The target is the TLDc domain-containing protein from Entamoeba, and the binder is a small three-helix protein.

Target sequence: MGKVHSFPLRKDPFSQLLQWSELTTSQLVFDSDTDGEDQDRFLQCILKKENLYVIVIDEFDTIFGIYLHYPLMSPFKYPRDPQHFIFSMKKKNKQEFIRFLPKQTSLNKSLKGVNNNKNCLFICGDDSVCIWNSRYKKSYIWEPMRVYEMKENKEINGTEYPNLHNLFSIQRIIVIQMK

Starting binder sequence: MRRYSEETKNRLNIVIYAASLADMSLEEAEELYEYVAEKYGGSKAPLVREAYRRFQRRFAENFPEAEEFLRRYR

The predicted pose of the binder on its target:
Amino acid sequence: MGKVHSFPLRKDPFSQLLQWSELTTSQLVFDSDTDGEDQDRFLQCILKKENLYVIVIDEFDTIFGIYLHYPLMSPFKYPRDPQHFIFSMKKKNKQEFIRFLPKQTSLNKSLKGVNNNKNCLFICGDDSVCIWNSRYKKSYIWEPMRVYEMKENKEINGTEYPNLHNLFSIQRIIVIQMK
Amino acid sequence: MRRYSEETKNRLNIVIYAASLADMSLEEAEELYEYVAEKYGGSKAPLVREAYRRFQRRFAENFPEAEEFLRRYR
Repeated sequence: MGKVHSFPLRKDPFSQLLQWSELTTSQLVFDSDTDGEDQDRFLQCILKKENLYVIVIDEFDTIFGIYLHYPLMSPFKYPRDPQHFIFSMKKKNKQEFIRFLPKQTSLNKSLKGVNNNKNCLFICGDDSVCIWNSRYKKSYIWEPMRVYEMKENKEINGTEYPNLHNLFSIQRIIVIQMK
Repeated sequence: MRRYSEETKNRLNIVIYAASLADMSLEEAEELYEYVAEKYGGSKAPLVREAYRRFQRRFAENFPEAEEFLRRYR
């Protein structure tokens, strides 16, 4: 009888991204560790590219993000994206792979930059997710069920009620393009 | 192109493993460390090497009591 392998994660995390997008290869598009946290650079890297995973790691080691099927054609206007979704890969105390599809009324609320404040890298879901340059301000996730189908009152990053727990600094942002 | 896909995949897996260390017992974390070191410790890909170094730092941060274990991987 063979020994059961007991990795704590249970499965290849990258394979979940393949399954959700139904695409097989990937290419690095942006990494805040080398590209910085400026809105202009972030938007320059992602504009006009389809099939992007925007992955956020926060100071508490939570991992979440947004999948964009259609490209962002204008930096400050939401594209209509019926196939976008927000997702979690790791909450504060629990690895969990779950995605949340947009409500039918929110297909045009995926991701955009913020014209009047270059220190905010982007917002998702009608500002239910706001990601700020970590040198300037805390980011937040607030009431994403306004925009996304949430089967239960599950949190994207394990933060409970709207309070100080919803505030976090980003540790790293990684964007990959699937093909 | 294939190089980027494999490097990107390996890097993301290591990043996620590093974030998971905070939720593990020492025994579980040592098993994960050995797996990560065996699979990725010899990689010459820059993004994978960076992720591996960060994984090592996060392990040391979460498990300061494991200093002797870590000496095997210096």

Every structure and every change in binding described here came from computer modelling, and none was measured in a laboratory.

The first variant carried two replacements in the starting design, Asp23Val and Tyr35Phe. Computed binding went down, so neither was kept. Asp23, near the end of the binder's first helix, had formed a salt bridge with the target's Lys90 and packed against its Asn93. Tyr35, on the second helix, had rested on the target's Phe7. The new contacts could not be modelled reliably. Valine has no charge to offer a lysine, which may explain part of the loss, but the pair was not separated.

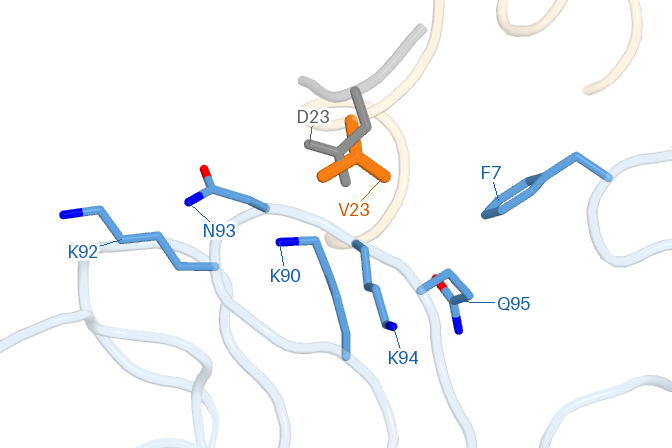
Asp23Val, with the binder's old side chain in gray, the new one in orange and target residues including Phe7, Lys90 and Asn93 in blue. Only one of the repeated predictions is pictured each time, with dashes for its possible hydrogen bonds; the description keeps to bonds found in a majority of the models.

The next variant had the replacement Asn13Arg, and computed binding went down; the starting design remained the best design so far. Asn13, on helix 1, had hydrogen-bonded to the target's Asp12 and, through its side chain, to the backbone of Phe14, while packing on Pro13. No dependable placement was obtained for the arginine. A plausible inference is that its much larger side chain could not reproduce the compact asparagine's set of contacts.

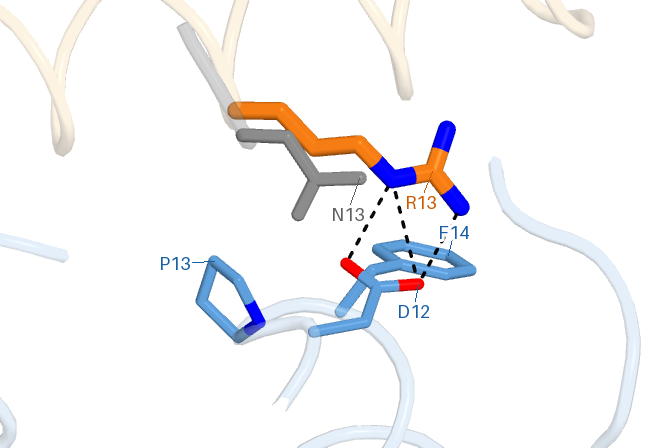
Asn13Arg beside the target's Asp12, Pro13 and Phe14.

Arg58Leu followed, on the binder's third helix. Down went computed binding once more, and the arginine stayed. It had formed a salt bridge with the target's Asp61. The model of leucine's contacts was too uncertain to read, but an uncharged side chain cannot replace that ionic pairing, which probably accounts for at least some of the drop.

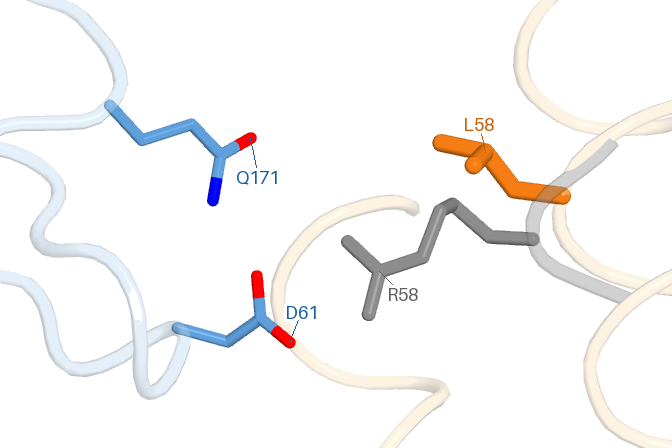
Arg58Leu, shown with the target's Asp61 and Gln171.

Tyr4Ala changed a residue near the start of helix 1. Computed binding went up, and the replacement was carried forward into a new best design so far. Tyr4 had made only a marginal contact with the target's Ser26, and Ala4 made no lasting contact at all. The tyrosine was evidently dispensable in the model, but the contacts do not show why removing it helped.

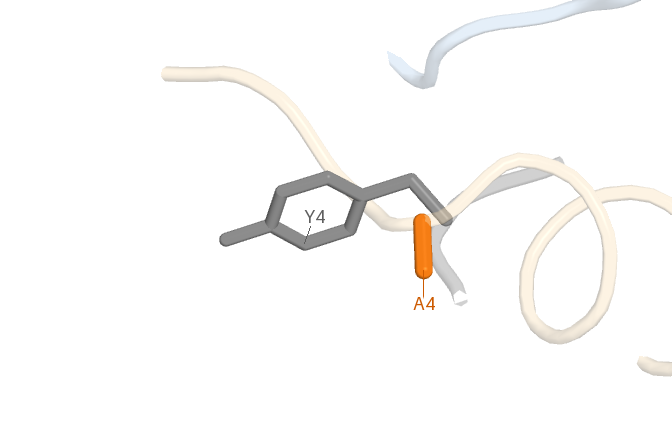
Tyr4Ala, with no target residue close enough to be drawn.

On that improved background came Glu28Ser, in helix 2. Computed binding went down by a large margin, and Glu28 was retained. It had sat at the edge of the interface, just reaching the target's His5. The serine variant had no trustworthy pose, and the loss of so slight a contact does not explain so large a fall.

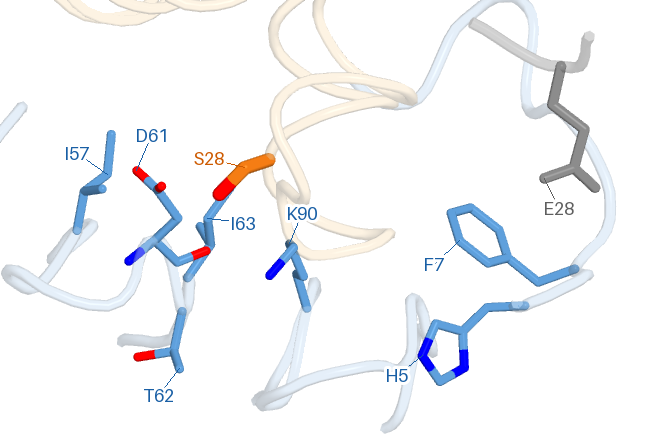
Glu28Ser laid onto the earlier design's pose, near target residues including His5, Phe7 and Asp61.

Leu12Asp placed a negative charge in the middle of helix 1. The result was a steep drop in computed binding, and the replacement was dropped. Leu12 had packed against the target's Phe14 and Ile55, both hydrophobic. Aspartate's contacts could not be resolved with confidence, but a charged side chain is poorly suited to such greasy surroundings, which is the likely reason for the fall.

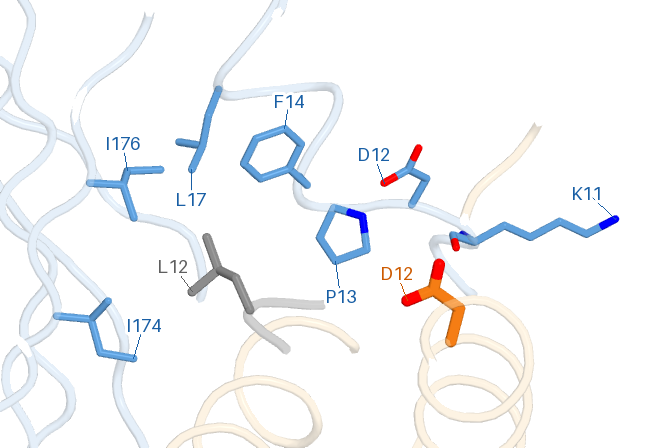
Leu12Asp laid onto the earlier design's pose, near target residues including Phe14 and Ile174.

Thr8Glu and Ser25Asp were then tried together. Computed binding went far down, and both were rejected. Thr8, on helix 1, had packed on the target's Leu28, while Ser25, in the loop after that helix, had made a fleeting contact with His5. The new interface was not modelled clearly. Two added negative charges may have suited the surface badly, but this variant could not show which one mattered.

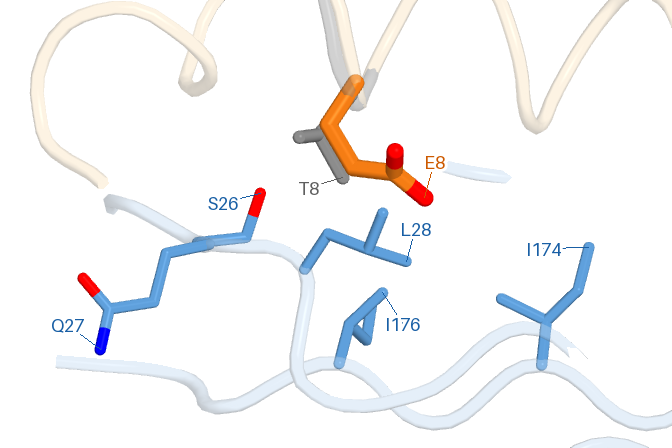
Thr8Glu near target residues including Ser26, Gln27 and Leu28.

Another paired variant joined Lys9Glu to Asn13Ser, both on helix 1. Computed binding went down, and the best design so far was unchanged. Glu9 still packed on the target's Phe14, as Lys9 had. Ser13, however, only grazed Asp12 and Phe14, without asparagine's hydrogen bonds or its packing on Pro13. Serine's shorter side chain offers a reasonable explanation, though the effect of Lys9Glu was not isolated. Elsewhere, the binder's Arg58 gained a hydrogen bond to the target's Gln171, which did not rescue the variant.

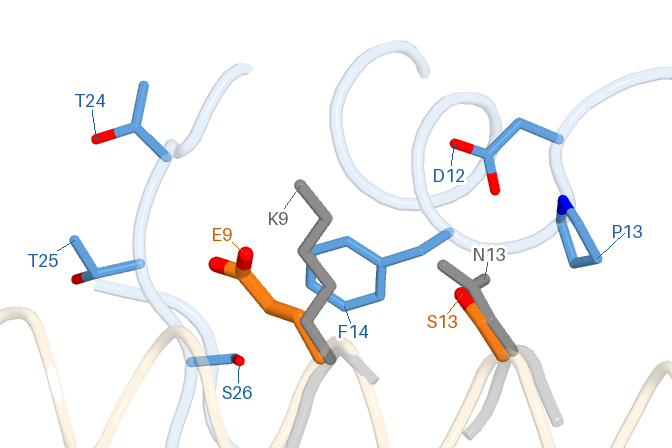
Lys9Glu and Asn13Ser, shown with target residues including Asp12, Pro13 and Phe14.

Arg11Gln and Leu12His, neighbors on helix 1, were replaced together. Computed binding fell heavily, and neither was adopted. Arg11 had formed a salt bridge with the target's Asp31 but also lay close to the like-charged Arg172; Leu12 had packed on Phe14 and Ile55. The new contacts were not predicted reliably. Histidine is more polar than leucine and so probably a poorer partner for those hydrophobic residues, but the share owed to each replacement is unknown.

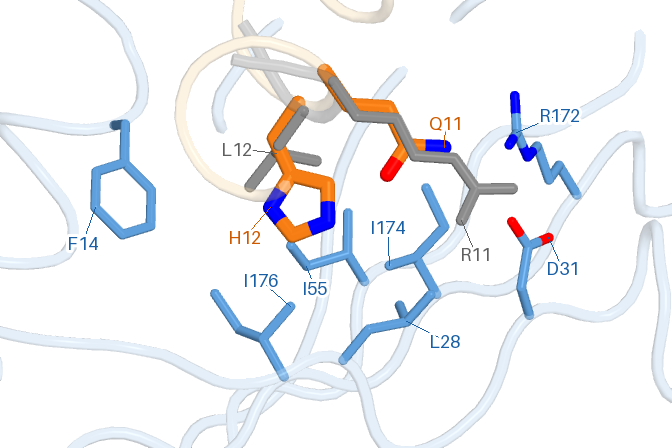
Arg11Gln and Leu12His near target residues including Phe14, Asp31 and Ile55.

Thr8Glu was next tested alone. Computed binding went down, though less severely than when it had been paired with Ser25Asp, and Thr8 stayed. Glu8 still packed on the target's Leu28 and even added a hydrogen bond to that residue's backbone. The listed contacts therefore do not explain the loss; a possible cost is holding a charged group against a hydrophobic leucine.

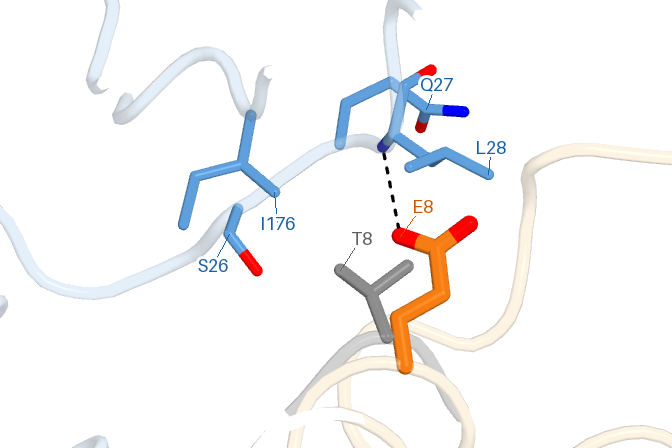
Thr8Glu, shown with target residues including Ser26, Gln27 and Leu28.

With Lys9Arg, one positively charged side chain replaced another on helix 1. Computed binding went up, and Arg9 was carried forward in a new best design so far. Lys9 had packed on the target's Phe14; Arg9 kept that packing and added a salt bridge with Asp12, the likeliest source of the gain. The binder's Ser5 also came to pack on Thr25, and Arg58 hydrogen-bonded to Gln171.

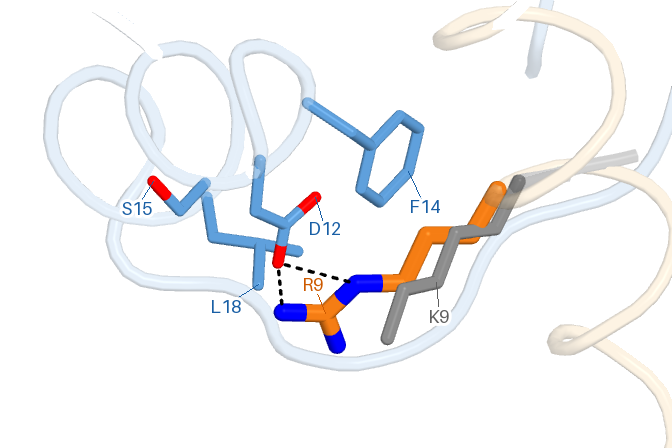
Lys9Arg beside target residues including Asp12 and Phe14.

Asn13Asp then made a subtle change of side chain at a familiar position. Computed binding went down, and Asn13 was kept. Asp13 preserved the packing on the target's Pro13 and the hydrogen bond to Phe14's backbone, but lost the hydrogen bond to Asp12 and sat near it with the same negative charge. That repulsion is a sensible explanation, although contacts shifted elsewhere too, including loss of the salt bridge between the binder's Glu50 and the target's Arg172.

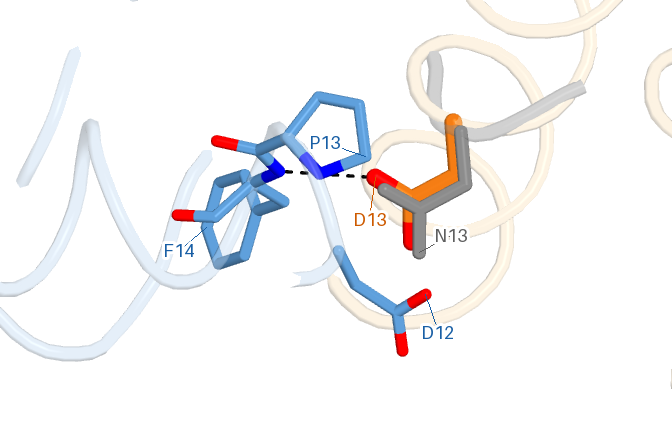
Asn13Asp facing the target's Asp12, Pro13 and Phe14.

Ile16Lys altered another helix 1 position. Computed binding went down sharply, and the isoleucine remained. It had packed on the target's Pro13, Ile63 and Met89, a largely hydrophobic group. Although lysine's own contacts could not be modelled dependably, its charge was probably unwelcome there.

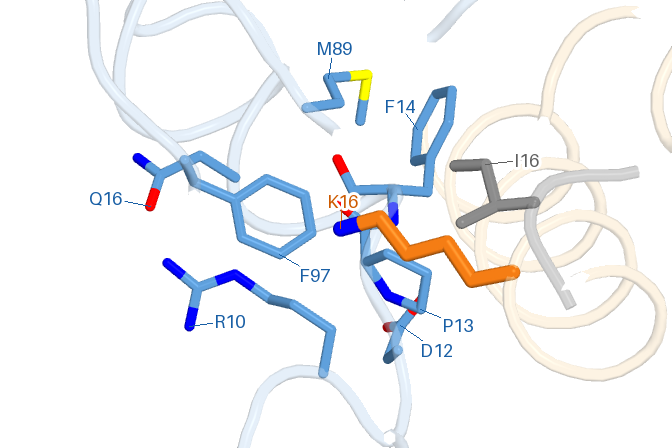
Ile16Lys laid onto the earlier design's pose, near target residues including Pro13 and Met89.

The following variant combined Arg11Phe on helix 1 with Glu61Arg on helix 3. Computed binding went up by a large margin, and both replacements were carried forward. Arg11 had paired with the target's Asp31 while sitting near Arg172. Phe11 gave up that salt bridge and packed on Leu28, Arg172 and Ile174, where an aromatic side chain plausibly suits the hydrophobic partners. Residue 61 had no steady target contact before or after, but its contribution was not tested separately.

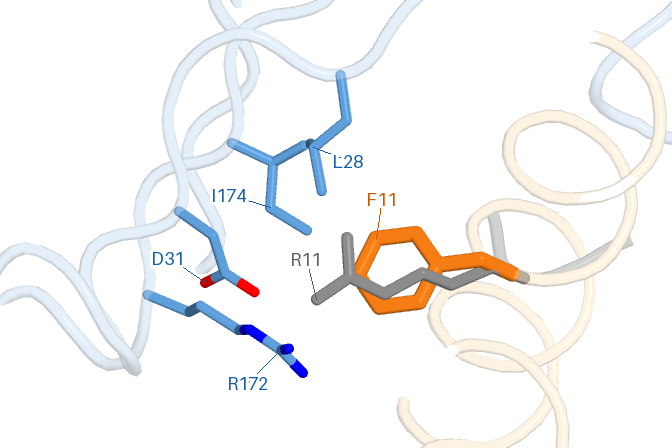
Arg11Phe with the target's Leu28, Asp31, Arg172 and Ile174.

Ser5Thr and Ile14Val, both on helix 1, formed the next variant. Computed binding was essentially unchanged, and the pair was not adopted. Thr5 kept serine's packing on the target's Thr25 and its hydrogen bond to the backbone of Ser26, while residue 14 lacked a steady target contact in either form. Such conserved contacts fit the flat result.

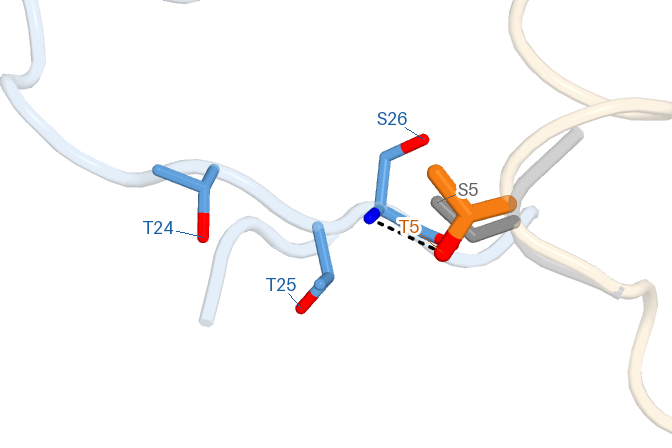
Ser5Thr near the target's Thr24, Thr25 and Ser26.

The overall best was therefore the design carrying Tyr4Ala, Lys9Arg, Arg11Phe and Glu61Arg, with computed binding far above that of the start.

Final binder sequence: MRRASEETRNFLNIVIYAASLADMSLEEAEELYEYVAEKYGGSKAPLVREAYRRFQRRFARNFPEAEEFLRRYR

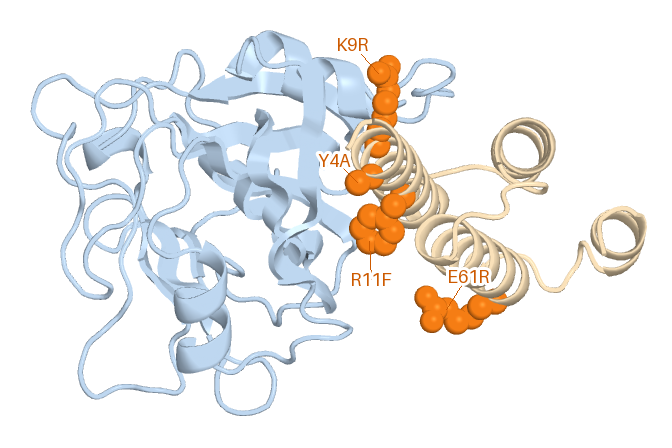
The whole final complex, with the target in pale blue, the binder in pale orange and the changed side chains as orange spheres.

The predictions favor a binder whose first helix carries most of the interface. Positions 12 and 16 want hydrophobic side chains, leucine and isoleucine here, against Phe14, Ile55, Pro13, Ile63 and Met89 of the target; charge at either was predicted to be very costly. Position 11 appears to favor an aromatic residue facing Leu28 and Ile174, although Phe11 was tested only alongside Glu61Arg.

Polar positions need closer matching. Arginine at 9 can both pack on Phe14 and pair with Asp12. Asparagine at 13 outperformed arginine and aspartate, and serine also fared worse there, though only in a paired test. Threonine is preferred to glutamate at 8, while serine and threonine seem interchangeable at 5.

Toward the edges, a positive residue at 58 suits Asp61, and keeping the negative Asp23 opposite Lys90 is sensible, though its replacement was never tested alone. Glu28 is also worth keeping, for reasons the contacts leave open. What to avoid, then, is charge against the hydrophobic patch, a negative side chain beside Asp12, and the loss of a well-matched salt bridge without new packing to replace it.